# A minibinder for a helix-and-loop site on an SRPBCC family protein

A tyrosine on a loop, just ahead of a helix, is the landmark of this site on the target, an SRPBCC family protein from Actinomycetota. The starting design is a helical minibinder of 85 residues. All structures here are generated by a model, and effects on binding are predicted from those interfaces, not measured.

Target sequence: MAKARRTVTMAATPARVWELLADPHHMPRWWPGVARMEDVREDRFTQVFVTKKGRPVRVDFHLLASEPPGTDGSGSARRRWEQEIAGTPFQRVLSESITEIVLEPLAGEAGEAGGEAGERLEPARTRITIEQRQRLRGYSRTGGFLLRRATGAKLDEALEGLRRICR

Starting binder: EEEEDDESSSSSSSEAYAAALQASFEEAAERRLRNGIPFSEVYEDLDGFELAFEVAGGGGFDDDPVDEVFEALRRFLRRLLRRLR

Predicted starting complex, target first:
Amino acid sequence: MAKARRTVTMAATPARVWELLADPHHMPRWWPGVARMEDVREDRFTQVFVTKKGRPVRVDFHLLASEPPGTDGSGSARRRWEQEIAGTPFQRVLSESITEIVLEPLAGEAGEAGGEAGERLEPARTRITIEQRQRLRGYSRTGGFLLRRATGAKLDEALEGLRRICR
Amino acid sequence: EEEEDDESSSSSSSEAYAAALQASFEEAAERRLRNGIPFSEVYEDLDGFELAFEVAGGGGFDDDPVDEVFEALRRFLRRLLRRLR
Repeated sequence: MAKARRTVTMAATPARVWELLADPHHMPRWWPGVARMEDVREDRFTQVFVTKKGRPVRVDFHLLASEPPGTDGSGSARRRWEQEIAGTPFQRVLSESITEIVLEPLAGEAGEAGGEAGERLEPARTRITIEQRQRLRGYSRTGGFLLRRATGAKLDEALEGLRRICR
Repeated sequence: EEEEDDESSSSSSSEAYAAALQASFEEAAERRLRNGIPFSEVYEDLDGFELAFEVAGGGGFDDDPVDEVFEALRRFLRRLLRRLR
């Protein structure tokens, strides 16, 4: 099992972050390597990656959980999806690929509240954790370590992209 | 219980990363062939692994050596096929 996890804090409300996460059409703006989305439905979506050689690769996903924050932006939120592997080229290499994103609300820091009327008095903050779990088949444990390292770097880029578009 | 990846990040280790990938795959490919997996499946597994790796990696420019590793692995497998005949 190769597992990568990254956690950051963003100066954005959980509701704002959720607006971006809950609509897969935003993924090309922040998820590395995604050129476009296809077949976005209530319970599934397809990412179209473009490889370094310029070839498009379609990766299909099944939504497992989608739990929004509270109506006022409070409470934890979660999205979880799995990659469809059976019947795809990934079938001989992967047996499992699951991604989960958890949003946790954070109160604004004391002593920094000083907003003016008509704008947010203090930006609410969100702790965002992305975890991706992948299980390789047919390769050595060394391959699992390398995949985990690559996945970790991808998650760093994804969170930085998300931070950029949440501004 | 799985350990976090806590190696210090170093872009100068791209060549070591590529070499480890190549060695790992070569060893796995030979093991699979020895265990009776058909050559065509081992070759297709390389394509699938490359795709999984590219999707996971997201890529910086330091990934260029990895592309050449996959091409070298394909040449390795073709050479192995000639020996098996």

Initially, the binder's first helix rests against target Tyr139, Thr142 and Leu146, while its second covers target Phe49, Val57 and Phe90 and forms salt bridges with target Arg92. Each trial mutates the reference, the best binder so far. Mutated residues are always the binder's, and the residues they contact are the target's.

## The N-terminal tail and first helix

Trial 1 makes E2V in the binder's tail, where Glu2 only grazes target Met1. Predicted binding is essentially unchanged. Val2 finds no lasting partner, so its nonpolar side chain probably has nothing to bury itself against. The starting design remains the reference.

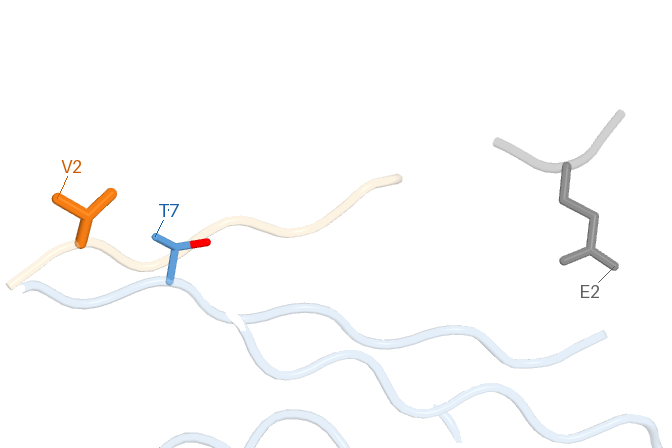
E2V near target Thr7, with the old side chain gray, the new one orange and target residues blue. Throughout, dashed lines are the polar contacts of just the one model drawn; the text counts only contacts that most of the models share.

Trial 2 introduces L21F in the first helix, where Leu21 lies against target Leu146. The mutation is predicted to strengthen binding and is carried forward. Phe21 touches both Gly143 and Leu146, and the binder shifts: its Phe53 trades target Ala150 for Leu147, and its Asp67 forms a salt bridge with target Lys52. Glycine leaves room on a helix surface, which the broad ring plausibly fills better than leucine.

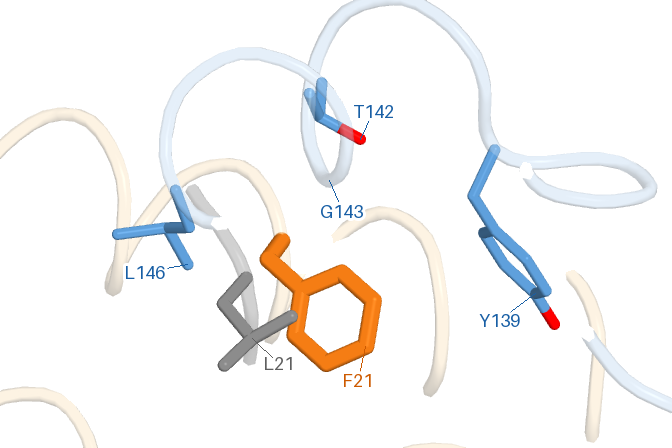
L21F with target Tyr139, Thr142, Gly143 and Leu146.

Trial 3 combines E4D and D6K in the tail. Glu4 has no persistent contact, and Asp6 brushes target Arg148. Predicted binding stays about level, and neither mutation is kept. Asp4 makes a backbone hydrogen bond with Lys3, lies against Ala4 and Arg148 and pairs with Arg6, which Lys6 just reaches. Ordering a flexible tail may cost as much as these contacts return.

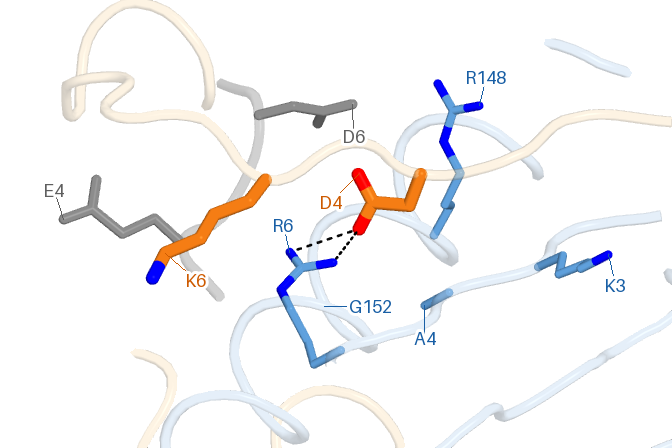
E4D and D6K with target Lys3, Ala4, Arg6 and Arg148.

In trial 4, E7A shortens a tail glutamate that has no regular partner. No clear change in binding is predicted, so the reference stands. Ala7 skims target Arg6, and binder Val55 loses touch with target Val59. The tail's charge here appears dispensable.

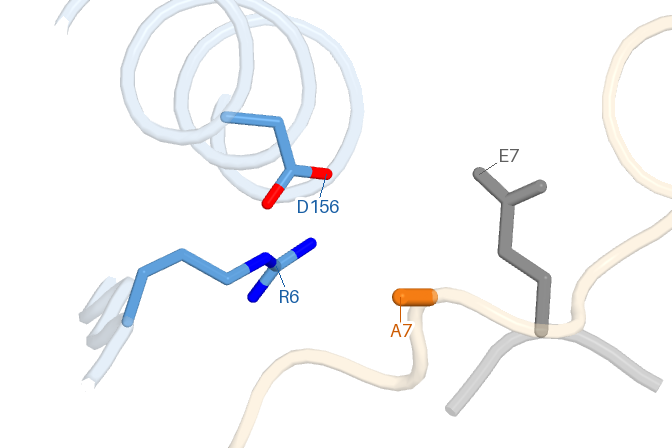
E7A with target Arg6 and Asp156.

Trial 5 makes S10G, farther along the tail, where Ser10 lightly touches target Arg149. Predicted binding is much the same, and the mutation is dropped. Gly10 has no stable contact, and binder Arg32 comes near the like-charged target Arg92. The serine's touch probably contributes little.

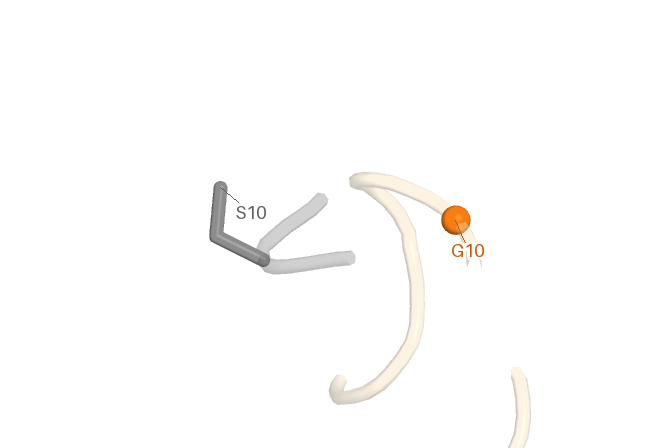
S10G, with no target residue close enough to be drawn.

## The second helix, its adjoining loop and the tail

Trial 6 pairs V55S with G58K. In the second helix, Val55 sits against target Phe49, Val59 and Phe90; in the following loop, Gly58 makes a backbone hydrogen bond with target Gly33. Predicted binding is weaker, and the pair is rejected. The model cannot place this variant reliably. Serine may be too small and polar for that nonpolar cluster, or lysine may disturb the loop, but the two effects cannot be separated.

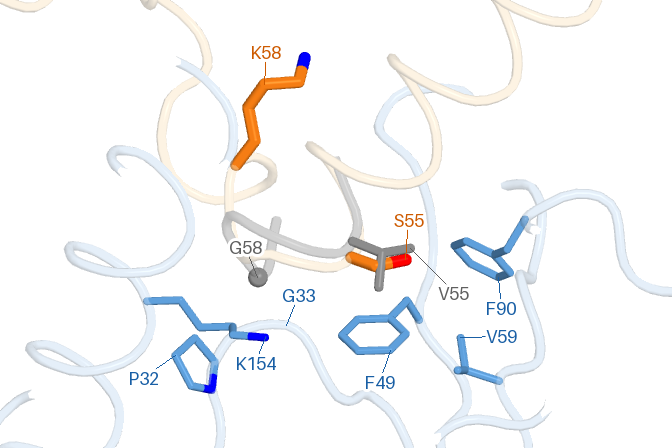
V55S and G58K with target Gly33, Phe49, Val59 and Phe90.

Trial 7 returns to the unengaged tail residue Glu7 with E7Y. The mutation is predicted to leave binding about where it was and is not retained. Tyr7 also settles on no partner. With alanine and tyrosine both tolerated, this position seems to lie outside the working interface.

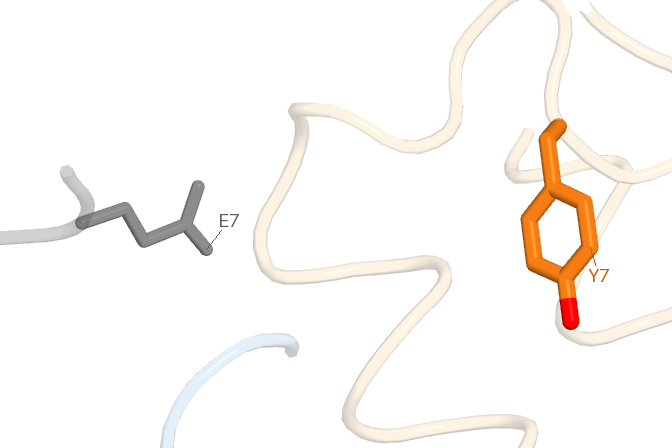
E7Y, with no target residue within drawing range.

Trial 8 makes V55R and G58I, again replacing the valine against target Phe49, Val59 and Phe90 and the glycine bonded to Gly33. Predicted binding is comparable to the reference, which stays. Arg55 lies on target Phe49, Val59 and Phe61 and hydrogen-bonds through backbone to Lys154, though their positive charges are close. Ile58 grazes Lys52 and Glu157, and binder Ala56 meets target Ala150. Arginine's long aliphatic stem may supply packing that serine cannot, and glycine is evidently not essential at 58.

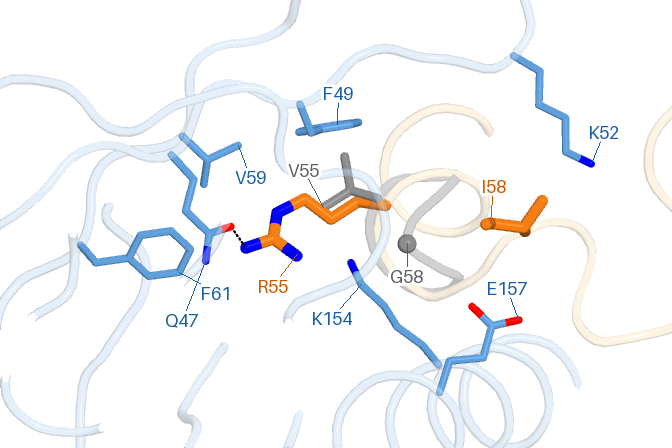
V55R and G58I with target Phe49, Lys52, Val59, Phe61, Lys154 and Glu157.

In trial 9, L51M alters a second-helix leucine resting on target Val57 and Phe90. Binding is predicted to be similar, and leucine is retained. Met51 keeps both partners and adds Pro89. Binder Asp45 and Gly59 gain hydrogen bonds to target Tyr139 and Lys52, respectively, while binder Arg74 approaches the like-charged target Lys53. Either nonpolar side chain seems to cover this patch adequately.

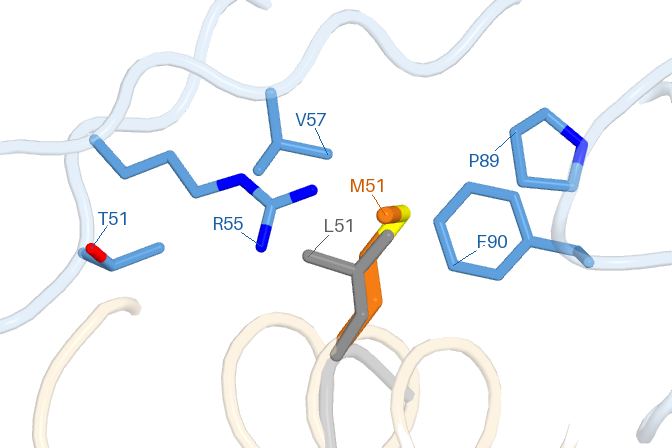
L51M with target Val57, Pro89 and Phe90.

Trial 10 combines F61A and D63Y in the loop after the second helix. Phe61 contacts target Ala150, and Asp63 brushes Arg149. Predicted binding hardly moves, and both mutations are set aside. Ala61 only skims Glu157, Tyr63 has no consistent partner, and binder Val55 gains a backbone hydrogen bond to target Lys154. The ring at 61 appears replaceable in this setting.

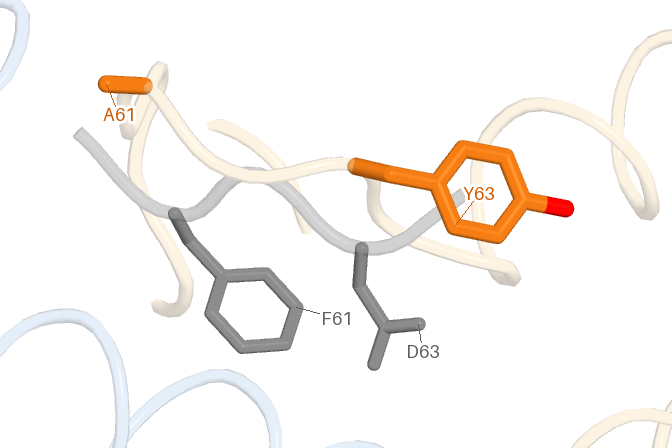
F61A and D63Y, with no target residue near enough to show.

## The target's Tyr139 loop and the helix after it

Trial 11 makes A28L in the first helix, where Ala28 touches target Tyr139. Predicted binding is neither clearly stronger nor weaker, so the reference is unchanged. Leu28 rests on the same tyrosine, and binder Phe49 reaches target Gly143. The added bulk probably buries little extra surface.

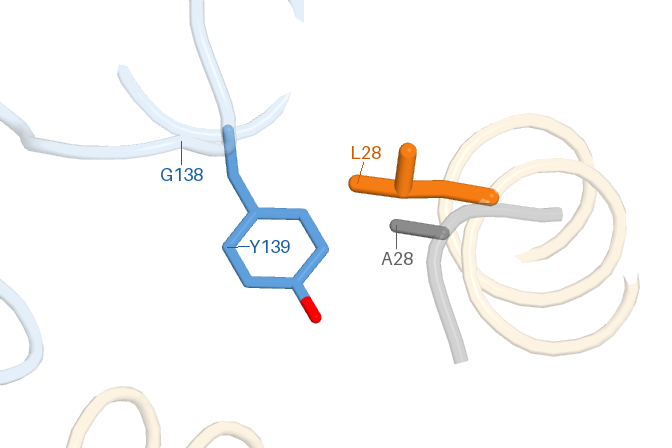
A28L with target Gly138 and Tyr139.

Trial 12 joins E3D in the tail to V66L in the third helix. Glu3 and Val66 make only glancing contact with target Arg5 and Leu146, respectively. The pair has no evident effect on predicted binding and is not adopted. Asp3 is unengaged, and Leu66 still only grazes Leu146. Binder Asp45 hydrogen-bonds to target Tyr139, while binder Arg32 nears the like-charged target Arg92. Both substitutions are conservative and peripheral, which may explain the result.

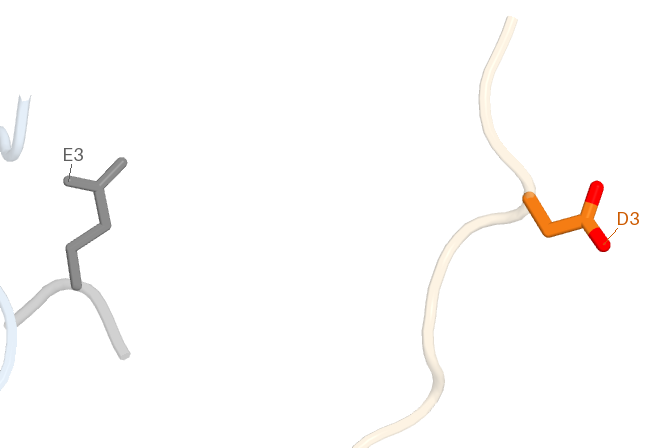
E3D, with no target residue close enough to appear.

Trial 13 couples A28G with D63Y, replacing the alanine on target Tyr139 and the aspartate that brushes Arg149. Predicted binding holds steady, and the reference is kept. Neither new residue maintains a contact, although binder Ser24 gains a hydrogen bond to target Ser140. Since glycine and leucine are both tolerated, position 28 probably bears little of the interface.

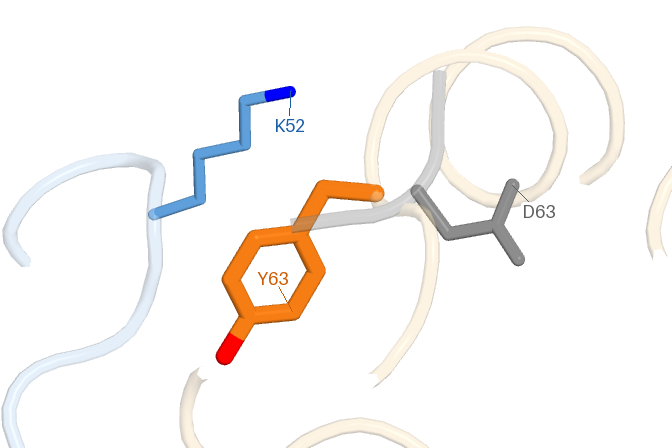
D63Y with target Lys52.

Trial 14 makes E7A and V66L together; Glu7 lacks a partner, and Val66 skims target Leu146. Once more, predicted binding is about equal, and neither is carried forward. Ala7 stays free, while Leu66 now sits properly against Leu146. That contact was only marginal in trial 12, so it may be too variable to help.

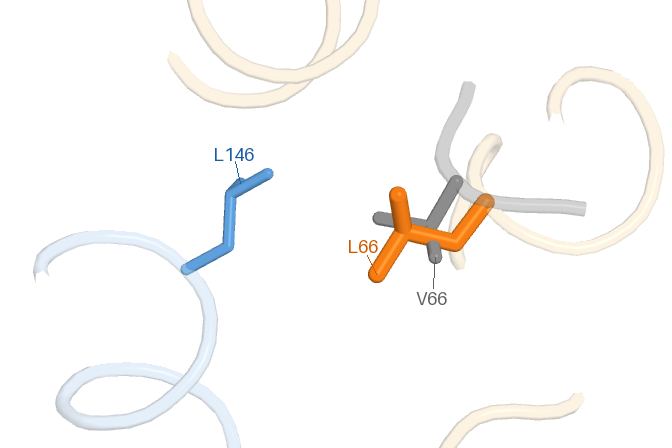
V66L with target Leu146.

Trial 15 combines Y17A and G57P. Tyr17, in the first helix, covers target Phe145 and Leu146, and Gly57, ending the second, lightly touches Ala150 and Lys154. The pair is predicted to weaken binding and is discarded. No dependable binding geometry emerges. Alanine gives up a broad aromatic surface and proline can distort a helix, so either or both could be responsible.

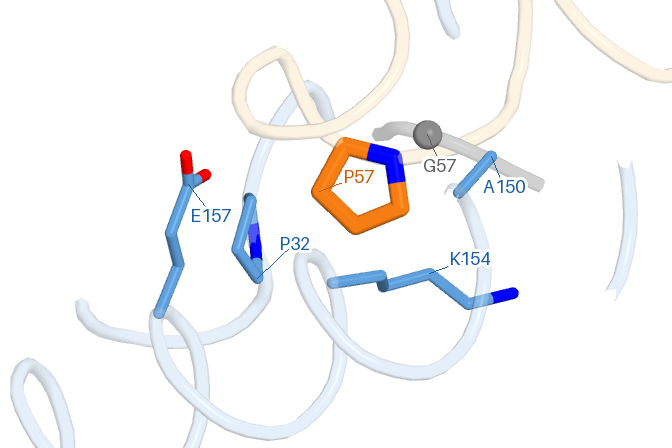
G57P with target Pro32, Ala150, Lys154 and Glu157.

In trial 16, F21N replaces the ring lying on target Gly143 and Leu146. Predicted binding weakens, so phenylalanine stays. The variant's placement is too uncertain to assign contacts. The predicted order of phenylalanine, then leucine, then asparagine suggests that this position rewards a large nonpolar surface.

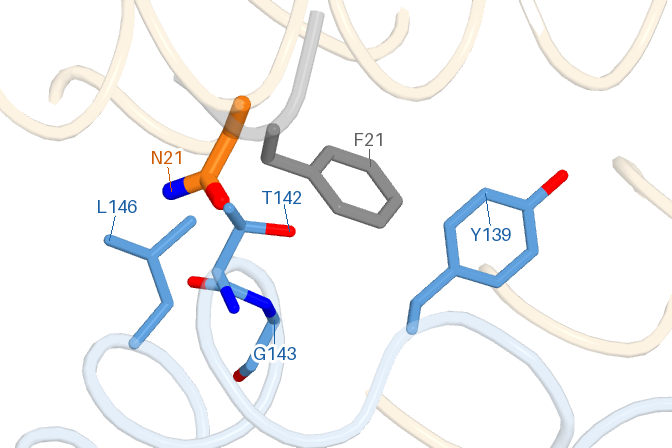
F21N with target Tyr139, Thr142, Gly143 and Leu146.

## The start of the first helix and the region around the second

Trial 17 makes S13V and S14V at the start of the first helix. Ser13 has no lasting contact, and Ser14 grazes target Leu146 and Arg149. Predicted binding is much stronger, and this variant becomes the reference. Val13 brushes Phe145, and Val14 lies against Arg149. Binder Glu54 and Ala56 now touch target Phe49 and Leu147, respectively, and binder Val55 gains a backbone hydrogen bond to target Lys154. The valines plausibly extend the nonpolar face along the target helix, including the arginine's stem, though neither is tested alone.

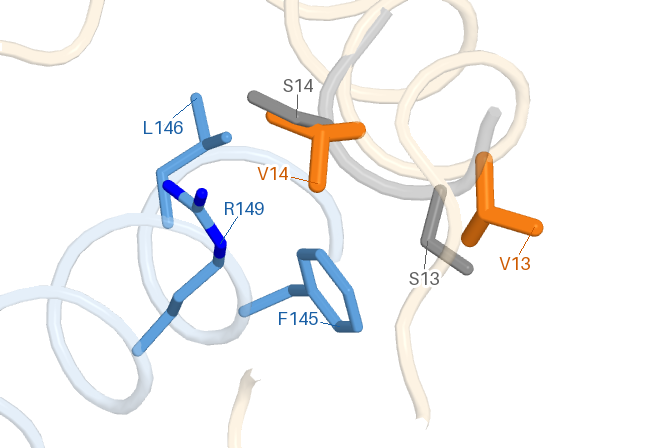
S13V and S14V with target Phe145, Leu146 and Arg149.

Trial 18 pairs L46V, at a second-helix position without regular target contact, with G59P, at a loop glycine that skims target Phe49 and Lys52. The combination is predicted to strengthen binding and is adopted. Val46 remains unengaged, while Pro59 rests on target Pro32 and Gly33, and binder Glu50 forms a salt bridge with target Lys53. Binder Phe21 loses target Leu146, Glu54 loses target Phe49, and Phe61 loses a backbone hydrogen bond to target Lys52. Proline may stiffen the loop while adding packing, but an indirect contribution from Val46 cannot be excluded.

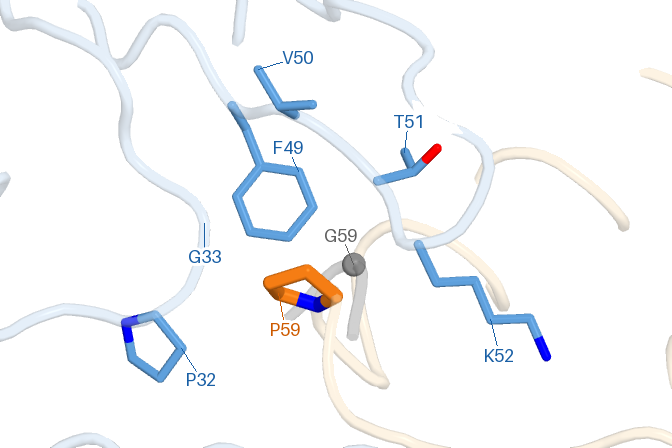
G59P with target Pro32, Gly33, Phe49 and Lys52.

## The interface as a whole

The best design carries S13V, S14V, L21F, L46V and G59P. Its predicted binding is far stronger than that of the starting design, and its interface is modelled with confidence.

Final binder: EEEEDDESSSSSVVEAYAAAFQASFEEAAERRLRNGIPFSEVYEDVDGFELAFEVAGGPGFDDDPVDEVFEALRRFLRRLLRRLR

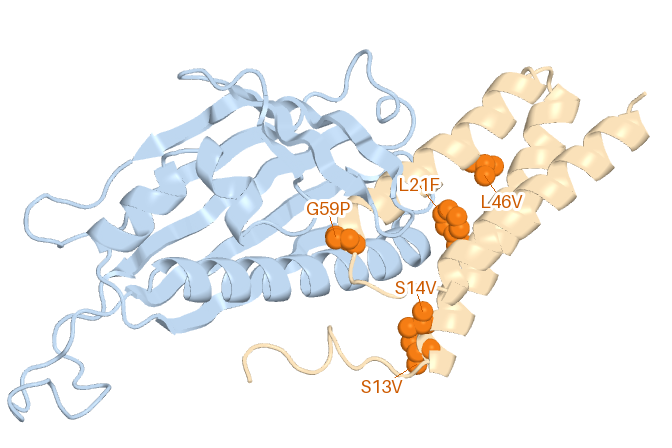
The final complex, with the target pale blue, the binder pale orange and side chains that differ from the start as orange spheres.

The predictions favor a continuous nonpolar face along the target's Tyr139 loop and following helix. The best-supported element is a large aromatic residue at binder position 21, over target Tyr139 and Gly143. Valines at 13 and 14 extend this face to target Phe145 and Arg149, alongside binder Tyr17, Phe25, Phe49 and Phe53. Binder positions 51 and 55 suit side chains with enough hydrocarbon to cover target Phe49, Val57 and Phe90, and proline at 59, introduced together with Val46, fits against target Pro32 and Gly33.

At the rim, the modelled interface places acids against the target's basic residues: binder Glu41, Glu44 and Asp45 at Arg92, Glu50 and Glu54 at Lys53, Asp63 at Arg149, and Asp67 at Lys52 and Lys53. The tail mutations bring no predicted gain, nor does extra bulk at 28 or 66. The predictions argue against a small polar residue at 21, and against the combinations V55S with G58K and Y17A with G57P.